# Fitting a nanobody to the helices of PatD

How does a binder grip a surface where greasy side chains lie among charged and polar ones? This was the problem on the cyanobacterial heterocyst frequency control protein PatD, whose largely helical site mixes leucine and phenylalanine with lysine, arginine, aspartate and glutamine.

The target sequence: MLSNDRQQRYRELREQLEELRHQGEGDSLEIATLKTGVDRAQQFLQSQVLPVSISGLNSAEESRTQSYHTELHKQLRLLATDVLFLGSARQASTRQQRQAQIRDRLTTLLRYCDILLEEDSRPAE

The starting nanobody: QVQLQESGGGLVQAGGSLRLSCAASGNTSGIIAMGWYRQAPGKEREFVAGINEEGTTYYADSVKGRFTISRDNAKNTVYLQMNSLKPEDTAVYYCAVLAYTSGGLTSLKLYWGQGTQVTVSS

Co-folded model of the target and the binder:
């Protein structure tokens, strides 16, 4: 029951990050849409993911899970600044470079979600 | 609430250099990015340079190669070294900070300094 609840929240976060990745790849990119999506993902992480108990994990698994939660939080803060600085890019080459930066960070965030989903489904010791 | 104090503006000849400083004080624990914008008379405020919490720097294309942004995290101070100045760099330069608020809900807000005048004469 608790493991299924954590999995649902990781899947919801993952879905939000996947939508952001899609939004960040278009030529008709809307900066305001990206900003709104990042703000929503930050709020979801802080209110729905980070407070959830990780009971049922052994000490090593608990420590590693907490490390990924901390890293998710850091990477979402950096993503917010990536989107701010994308809005300041005037030349196409600069804009493409900053879009690539956003894409790479979202790929990392999605990888962390996938790792958390895999670890949360492991049998308890 | 973050308070910003800029310094280092003034009058300089074309080709010269200036260094701007901006010290952040008050509730600084939530700062995740710092930067500079500028506004010339009759023009909209435009981005100049920014730096994120990992130290990654960003520049407007018009200043790339001439301006350098840096920060001192211990002092919560951001610097803008401006070299090879041109008359078109004449503007009021504003410090800006992106930070989380201290309210009940976490949200990001952009805080502004009062500005410092930079005038580049030909």
């Amino acid at each position: 029951m608790l493991s299924n609840d954590r999995q649902q929240r990781y899947r919801e976060l993952r879905e939000q990050l996947e939508e952001l990745r899609h939004q960040g790849e278009g030529d008709s990119l809307e900066i305001a849409t990206l900003k709104t999506g990042v703000d929503r993902a930050q709020q979801f992480l802080q209110s729905q993911v980070l407070p959830v108990s990780i009971s049922g994990l052994n000490s090593a698994e608990e420590s590693r899970t907490q490390s990924y939660h901390t890293e998710l939080h850091k990477q979402l803060r950096l993503l917010a600044t990536d989107v701010l600085f994308l809005g300041s890019a005037r030349q196409a080459s600069t804009r493409q470079q900053r879009q690539a930066q956003i894409r790479d960070r979202l790929t990392t965030l999605l990888r962390y979600c996938d790792i958390l989903l895999e670890e949360d489904s492991r049998p308890a010791e | 609430q973050v308070q910003l104090q800029e310094s280092g503006g003034g009058l300089v000849q074309a080709g010269g250099s200036l260094r701007l400083s901006c010290a952040a004080s008050g509730n600084t624990s939530g700062i995740i990015a710092m930067g500079w914008y500028r506004q010339a008379p009759g023009k909209e405020r435009e981005f100049v340079a920014g730096i994120n919490e990992e130290g990654t720097t960003y520049y407007a294309d018009s200043v790339k190669g001439r301006f350098t942004i840096s920060r001192d995290n211990a002092k919560n101070t951001v610097y803008l070294q401006m070299n090879s100045l041109k008359p078109e760099d004449t503007a009021v330069y504003y410090c800006a900070v992106l930070a989380y608020t201290s309210g009940g809900l976490t949200s990001l807000k952009l805080y502004w300094g009062q500005g410092t005048q930079v005038t580049v004469s030909s």

Everything said here about structures and binding was computed, not measured. Numbering runs sequentially along each chain, without an antibody scheme. Each trial modified the best design so far, the incumbent. Swaps were always in the binder, and the residues they touched belong to PatD.

## 1. Positions 32, 54 and 106

We begin with isoleucine 32 to asparagine, glutamate 54 to glycine and threonine 106 to valine. Ile32 lay against PatD's Arg77 and Thr81, Glu54 paired with Lys74 and touched Leu78, and Thr106 grazed Gln43.

Computed binding fell sharply, and no reliable pose emerged. Removing both a hydrophobic contact and a salt bridge may have been too much.

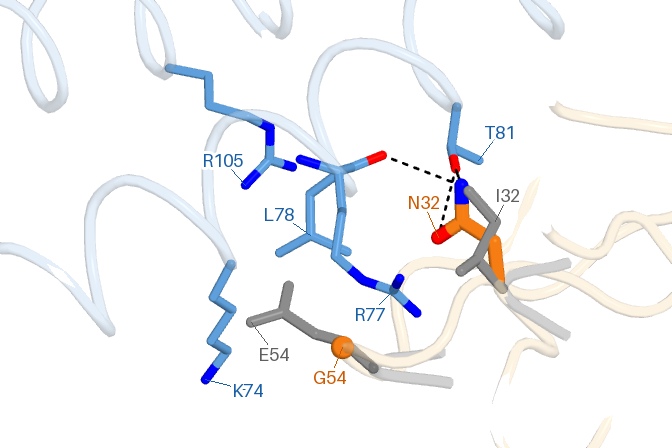
Isoleucine 32 to asparagine and glutamate 54 to glycine, old side chains gray and new orange, with PatD's Lys74, Arg77, Leu78 and Thr81 blue. Throughout, dashed lines are the polar contacts of just the one model drawn; a bond that most other predictions lack is treated as absent in the text.

## 2. Positions 32 and 59

Next came isoleucine 32 to phenylalanine, beside Arg77 and Thr81, and tyrosine 59 to arginine, where the backbone hydrogen-bonded to Arg98.

The result was a predicted loss. Phe32 kept only Arg77, and Arg59 merely brushed Arg98. New contacts elsewhere apparently did not compensate.

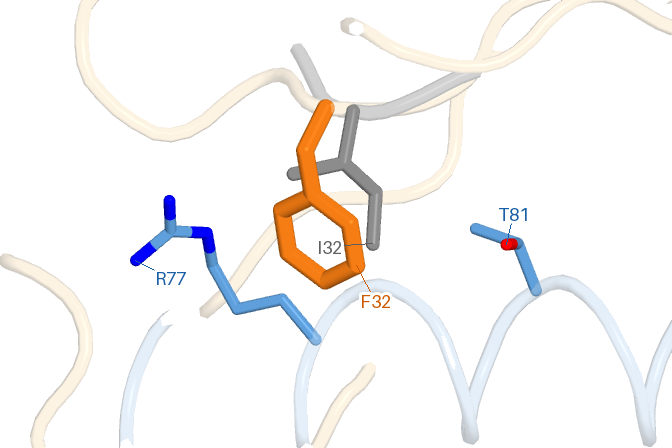
Isoleucine 32 to phenylalanine, beside PatD's Arg77 and Thr81.

## 3. Positions 53 and 54

This trial combined glutamate 53 to isoleucine with glutamate 54 to glycine. The acids had formed salt bridges with Arg77 and Lys74 respectively, and both rested on Leu78.

Computed binding went down. The pose shifted and both replacements only skimmed Leu78, suggesting that too little replaced the lost contacts.

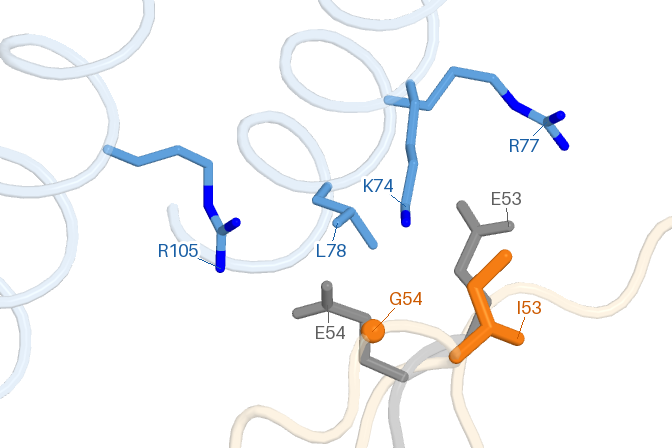
Glutamate 53 to isoleucine and glutamate 54 to glycine, near PatD's Lys74, Arg77 and Leu78.

## 4. Position 105

Leucine 105 to glycine removed a side chain with no consistent partner.

Predicted affinity was essentially unchanged, and the incumbent stayed. Glycine found no partner either, so the leucine probably contributed little.

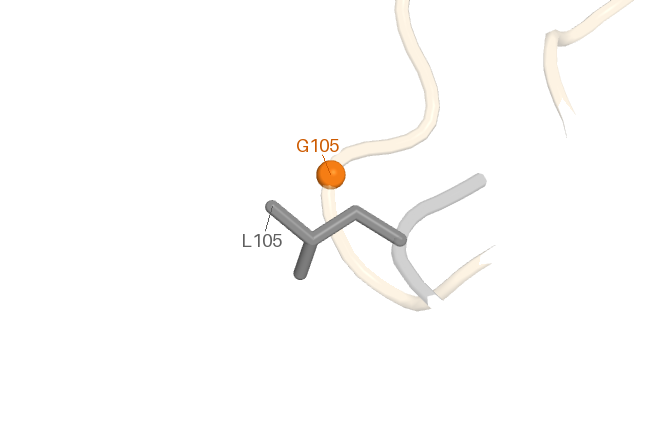
Leucine 105 to glycine, with no PatD residue close enough to draw.

## 5. Positions 54 and 108

Glutamate 54 to tyrosine replaced Lys74's salt-bridge partner, while leucine 108 to glycine removed a faint touch on Gln42 and Ala80.

A large predicted loss followed. Tyr54 still met Lys74 and Leu78, and Gly108's backbone bonded to Lys35, but the binder's Tyr58 lost its hydrogen bond to Gln101. The missing charge pair or a looser loop may have mattered.

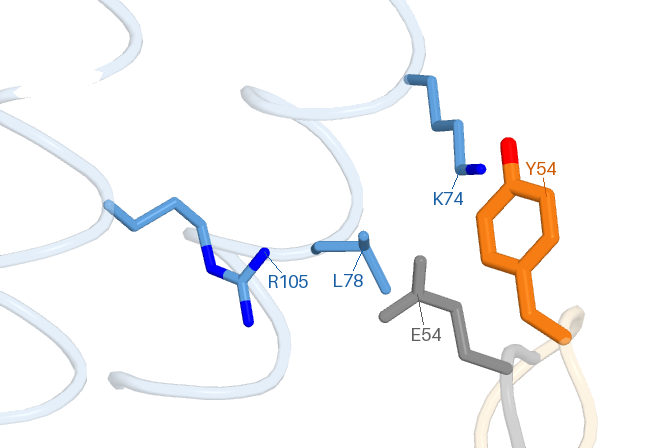
Glutamate 54 to tyrosine, with PatD's Lys74 and Leu78.

## 6. Positions 51, 53 and 59

Here the swaps were isoleucine 51 to proline, glutamate 53 to aspartate and tyrosine 59 to lysine. The originals had respectively grazed Phe85, paired with Arg77 and bonded through the backbone to Arg98.

Computed binding dropped steeply, leaving no trustworthy pose. Proline may have distorted the strand leading into CDR2, though its effect was not isolated.

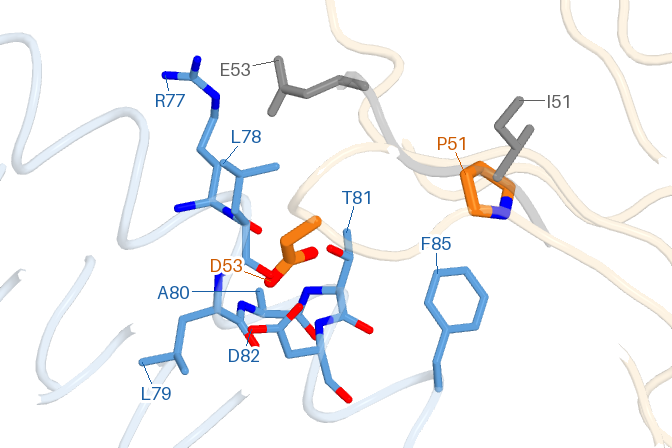
Isoleucine 51 to proline and glutamate 53 to aspartate, overlaid on the earlier pose near PatD's Arg77, Leu78 and Phe85.

## 7. Positions 54, 100 and 106

Glutamate 54 to glycine and threonine 106 to valine returned, by Lys74 and Gln43 respectively, alongside tyrosine 100 to phenylalanine. Tyr100 had leaned on Arg77 and hydrogen-bonded to Gln42.

The combination was expected to reduce affinity. Phe100 touched both partners without the hydrogen bond, Gly54 made no salt bridge, and Val106 only grazed Gln43. The lost polar interactions were plausible causes.

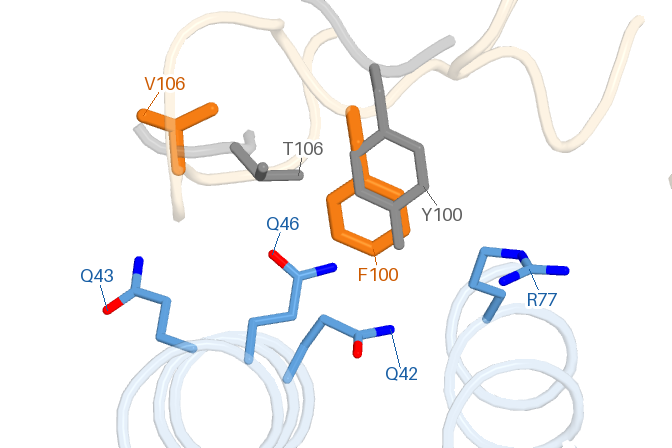
Tyrosine 100 to phenylalanine and threonine 106 to valine, with PatD's Gln42, Gln43 and Arg77.

## 8. Positions 50, 53 and 100

Glycine 50 to glutamine added bulk at a light contact with Phe85. Glutamate 53 to glycine and tyrosine 100 to glutamine changed two partners of Arg77.

The predicted loss was large, and the binder could not be placed with confidence. Crowding near Phe85 or uncovering Arg77 might explain it.

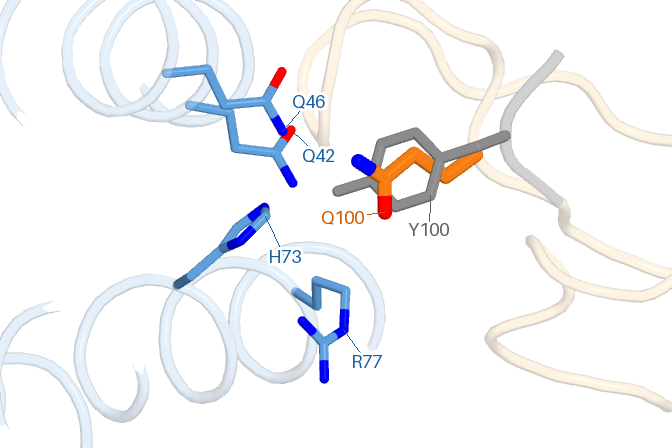
Tyrosine 100 to glutamine, overlaid on the earlier pose near PatD's Gln42 and Arg77.

## 9. Positions 59, 100 and 108

Now consider tyrosine 59 to phenylalanine, tyrosine 100 to arginine and leucine 108 to glycine. Tyr59's backbone had bonded to Arg98, Tyr100 had met Gln42 and Arg77, and Leu108 had brushed Gln42 and Ala80.

Computed binding declined. Phe59 kept the backbone bond, but Arg100 put a positive charge beside Arg77. Repulsion may have driven the accompanying shift in pose, in which the binder's Glu54 traded Lys74 for Arg105.

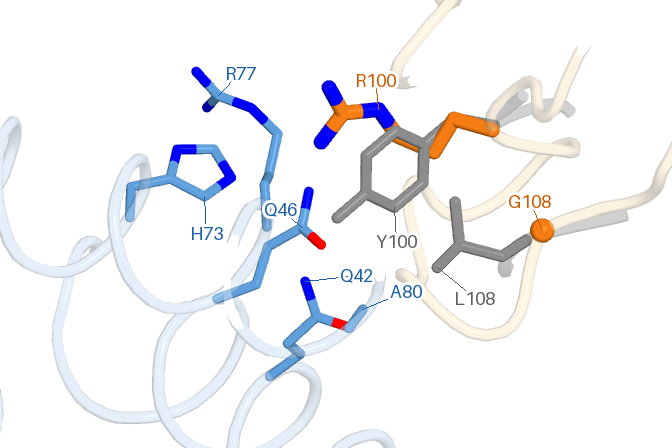
Tyrosine 100 to arginine and leucine 108 to glycine, near PatD's Gln42, Arg77 and Ala80.

## 10. Positions 53 and 58

Glutamate 53 to isoleucine, at the Arg77 salt bridge, accompanied tyrosine 58 to aspartate. Tyr58 had nestled among Phe85, Arg98 and Gln101, hydrogen-bonding to the last.

Predicted affinity fell a long way, with no dependable pose. A small acid probably could not replace that ring, although the two swaps cannot be separated.

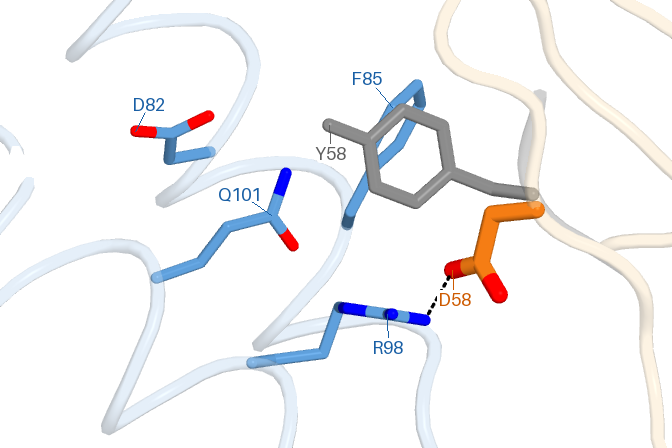
Tyrosine 58 to aspartate, among PatD's Asp82, Phe85, Arg98 and Gln101.

## 11. Positions 106 and 108

Threonine 106 to valine was paired with leucine 108 to asparagine. Both originals made only glancing contacts, Thr106 with Gln43 and Leu108 with Gln42 and Ala80.

Computed binding went up, and both swaps were kept. Val106 settled against Gln42, Gln43 and Gln46, its backbone bonding to Gln43, while Asn108 hydrogen-bonded to Asp39 and Gln42. The binder's Tyr100 gave up its Gln42 bond and reached His73. An amide probably suited this polar patch better than leucine and may have helped seat the valine.

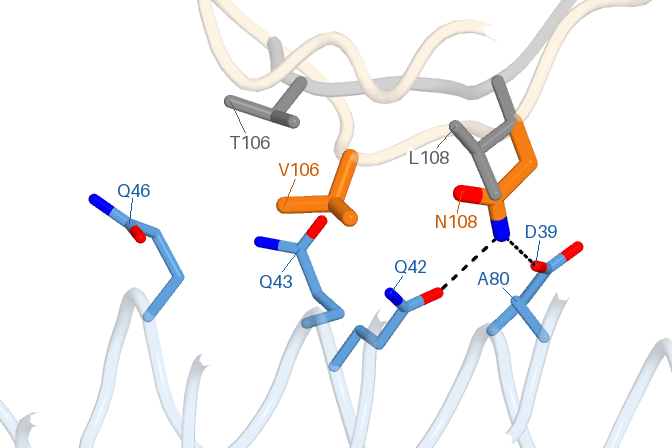
Threonine 106 to valine and leucine 108 to asparagine, with PatD's Asp39, Gln42, Gln43 and Gln46.

## 12. Positions 98, 101 and 105

The new incumbent received leucine 98 to phenylalanine, threonine 101 to isoleucine and leucine 105 to glycine. Leu98 lay on Thr81 and Leu84, Thr101 had no regular partner, and Leu105 now grazed Gln43.

This brought a predicted gain, so all three were carried forward. Phe98 covered Ala80 as well as Thr81 and Leu84, while the other two gained no contacts. The larger ring on this mostly nonpolar patch was the likeliest contributor, but was never tested alone.

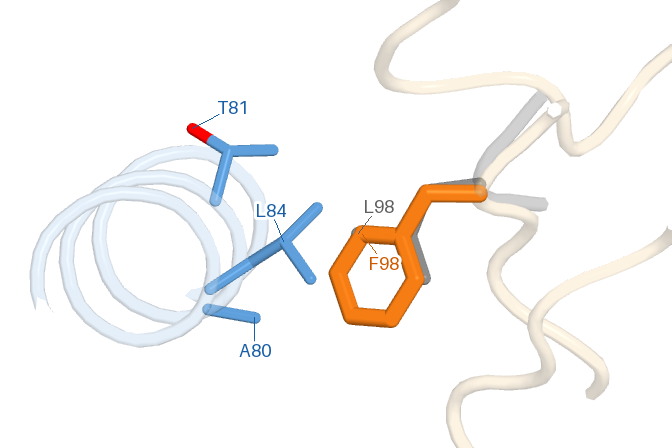
Leucine 98 to phenylalanine, against PatD's Ala80, Thr81 and Leu84.

## 13. Positions 54 and 98

Glutamate 54 to aspartate shortened a residue that now touched Leu78 and paired with Arg105. Phenylalanine 98 to tyrosine added a hydroxyl by Ala80, Thr81 and Leu84.

Together they were expected to reduce affinity. Tyr98 kept the same neighbours, while Asp54 retained Leu78 without the salt bridge. Shorter reach or the cost of burying a hydroxyl could have been responsible.

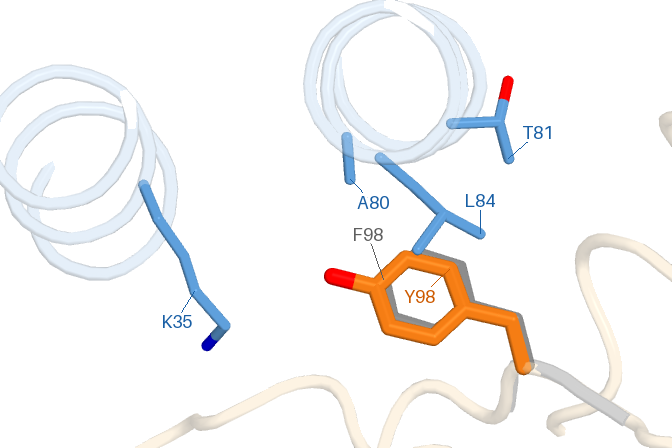
Phenylalanine 98 to tyrosine, near PatD's Lys35, Ala80, Thr81 and Leu84.

## 14. Position 33

Alanine 33 to arginine changed a residue that rested on Thr81 and Phe85.

Computed binding plunged, and no credible pose was found. A space suited to a methyl group probably could not hold a long, charged side chain.

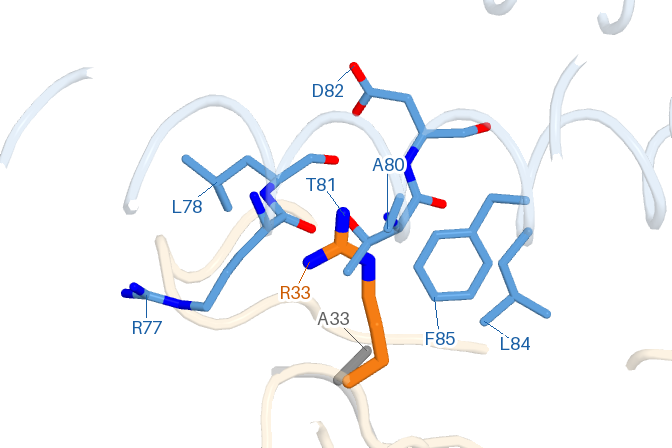
Alanine 33 to arginine, overlaid on the earlier pose near PatD's Thr81 and Phe85.

## 15. Positions 54, 100 and 109

This trial joined glutamate 54 to glycine, tyrosine 100 to leucine and lysine 109 to glutamate. Glu54 had engaged Leu78 and Arg105; Tyr100 had touched Gln42, His73 and Arg77 and bonded to Gln46; Lys109 had no lasting contact.

The outcome was a large predicted loss. Gly54 only brushed Leu78, Leu100 scarcely reached Arg77, and Glu109 found no partner. Weakening two anchors at once was the probable cause.

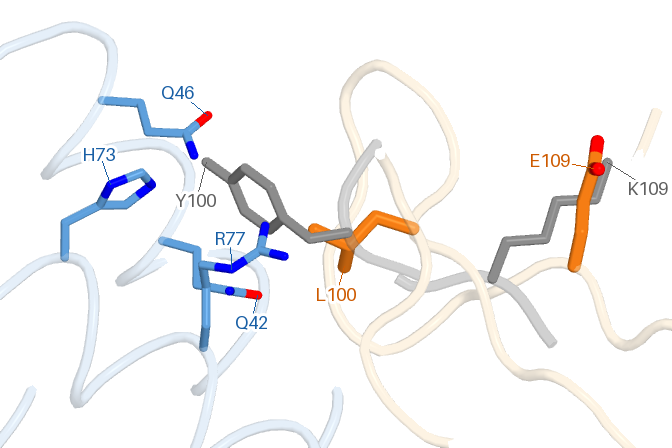
Tyrosine 100 to leucine and lysine 109 to glutamate, with PatD's Gln42, Gln46, His73 and Arg77.

## 16. Position 53

Glutamate 53 to phenylalanine replaced an acid that paired with Arg77 and touched Leu78.

Computed binding rose, and the swap was kept. Phe53 spread across Lys74, Arg77 and Leu78, while the binder's Glu54 returned from Arg105 to Lys74. Lysine and arginine have long hydrocarbon stems, and covering them with a ring plausibly outweighed the lost salt bridge.

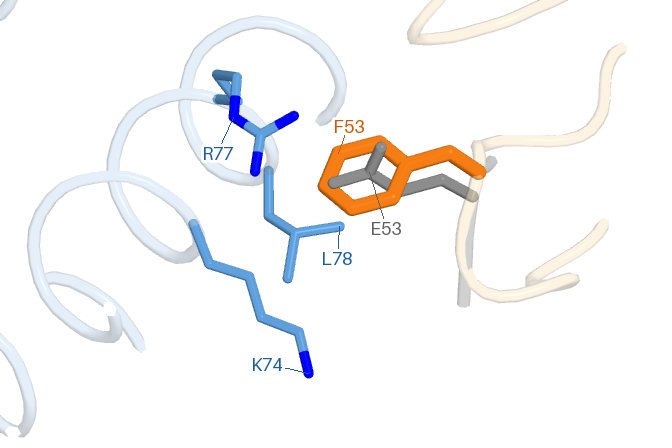
Glutamate 53 to phenylalanine, beside PatD's Lys74, Arg77 and Leu78.

## What PatD wants from a binder

Trial 16 gave the best design overall, with a large predicted gain over the start: QVQLQESGGGLVQAGGSLRLSCAASGNTSGIIAMGWYRQAPGKEREFVAGINFEGTTYYADSVKGRFTISRDNAKNTVYLQMNSLKPEDTAVYYCAVFAYISGGGVSNKLYWGQGTQVTVSS

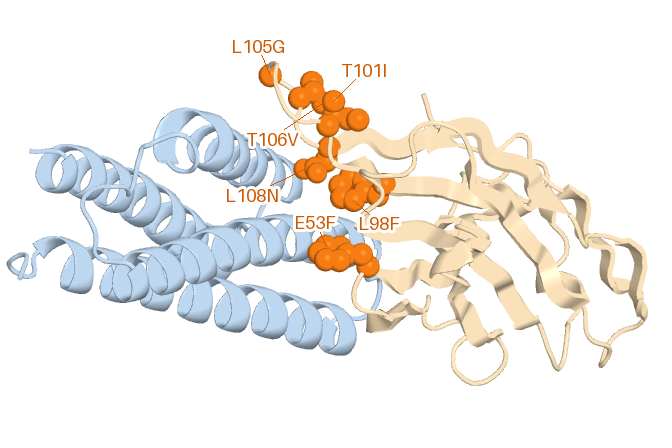
The final complex, with PatD pale blue, the binder pale orange and the side chains that differ from the start as orange spheres.

The predictions favored aromatic rings across the helices: the binder's Phe53 over Lys74, Arg77 and Leu78, its Phe98 over Ala80, Thr81 and Leu84, and its Phe47 and Tyr58 around Phe85. Tyrosine suited binder positions 58 and 100, offering both a ring and a hydrogen bond. Between these, the binder retained hydrophobic Ile32 and small Ala33.

At the edges, they favored the binder's Glu54 paired with Lys74, and its Val106 and Asn108 together, with the amide bonding to Asp39 and Gln42. Its framework Asp61 also bonded to Thr94.

They argued against a bulky, charged residue at binder position 33. More tentatively, since these swaps came with others, they disfavored proline at 51, a positive charge facing PatD's Arg77, and every tested replacement of the binder's Ile32, Glu54, Tyr58 or Tyr100.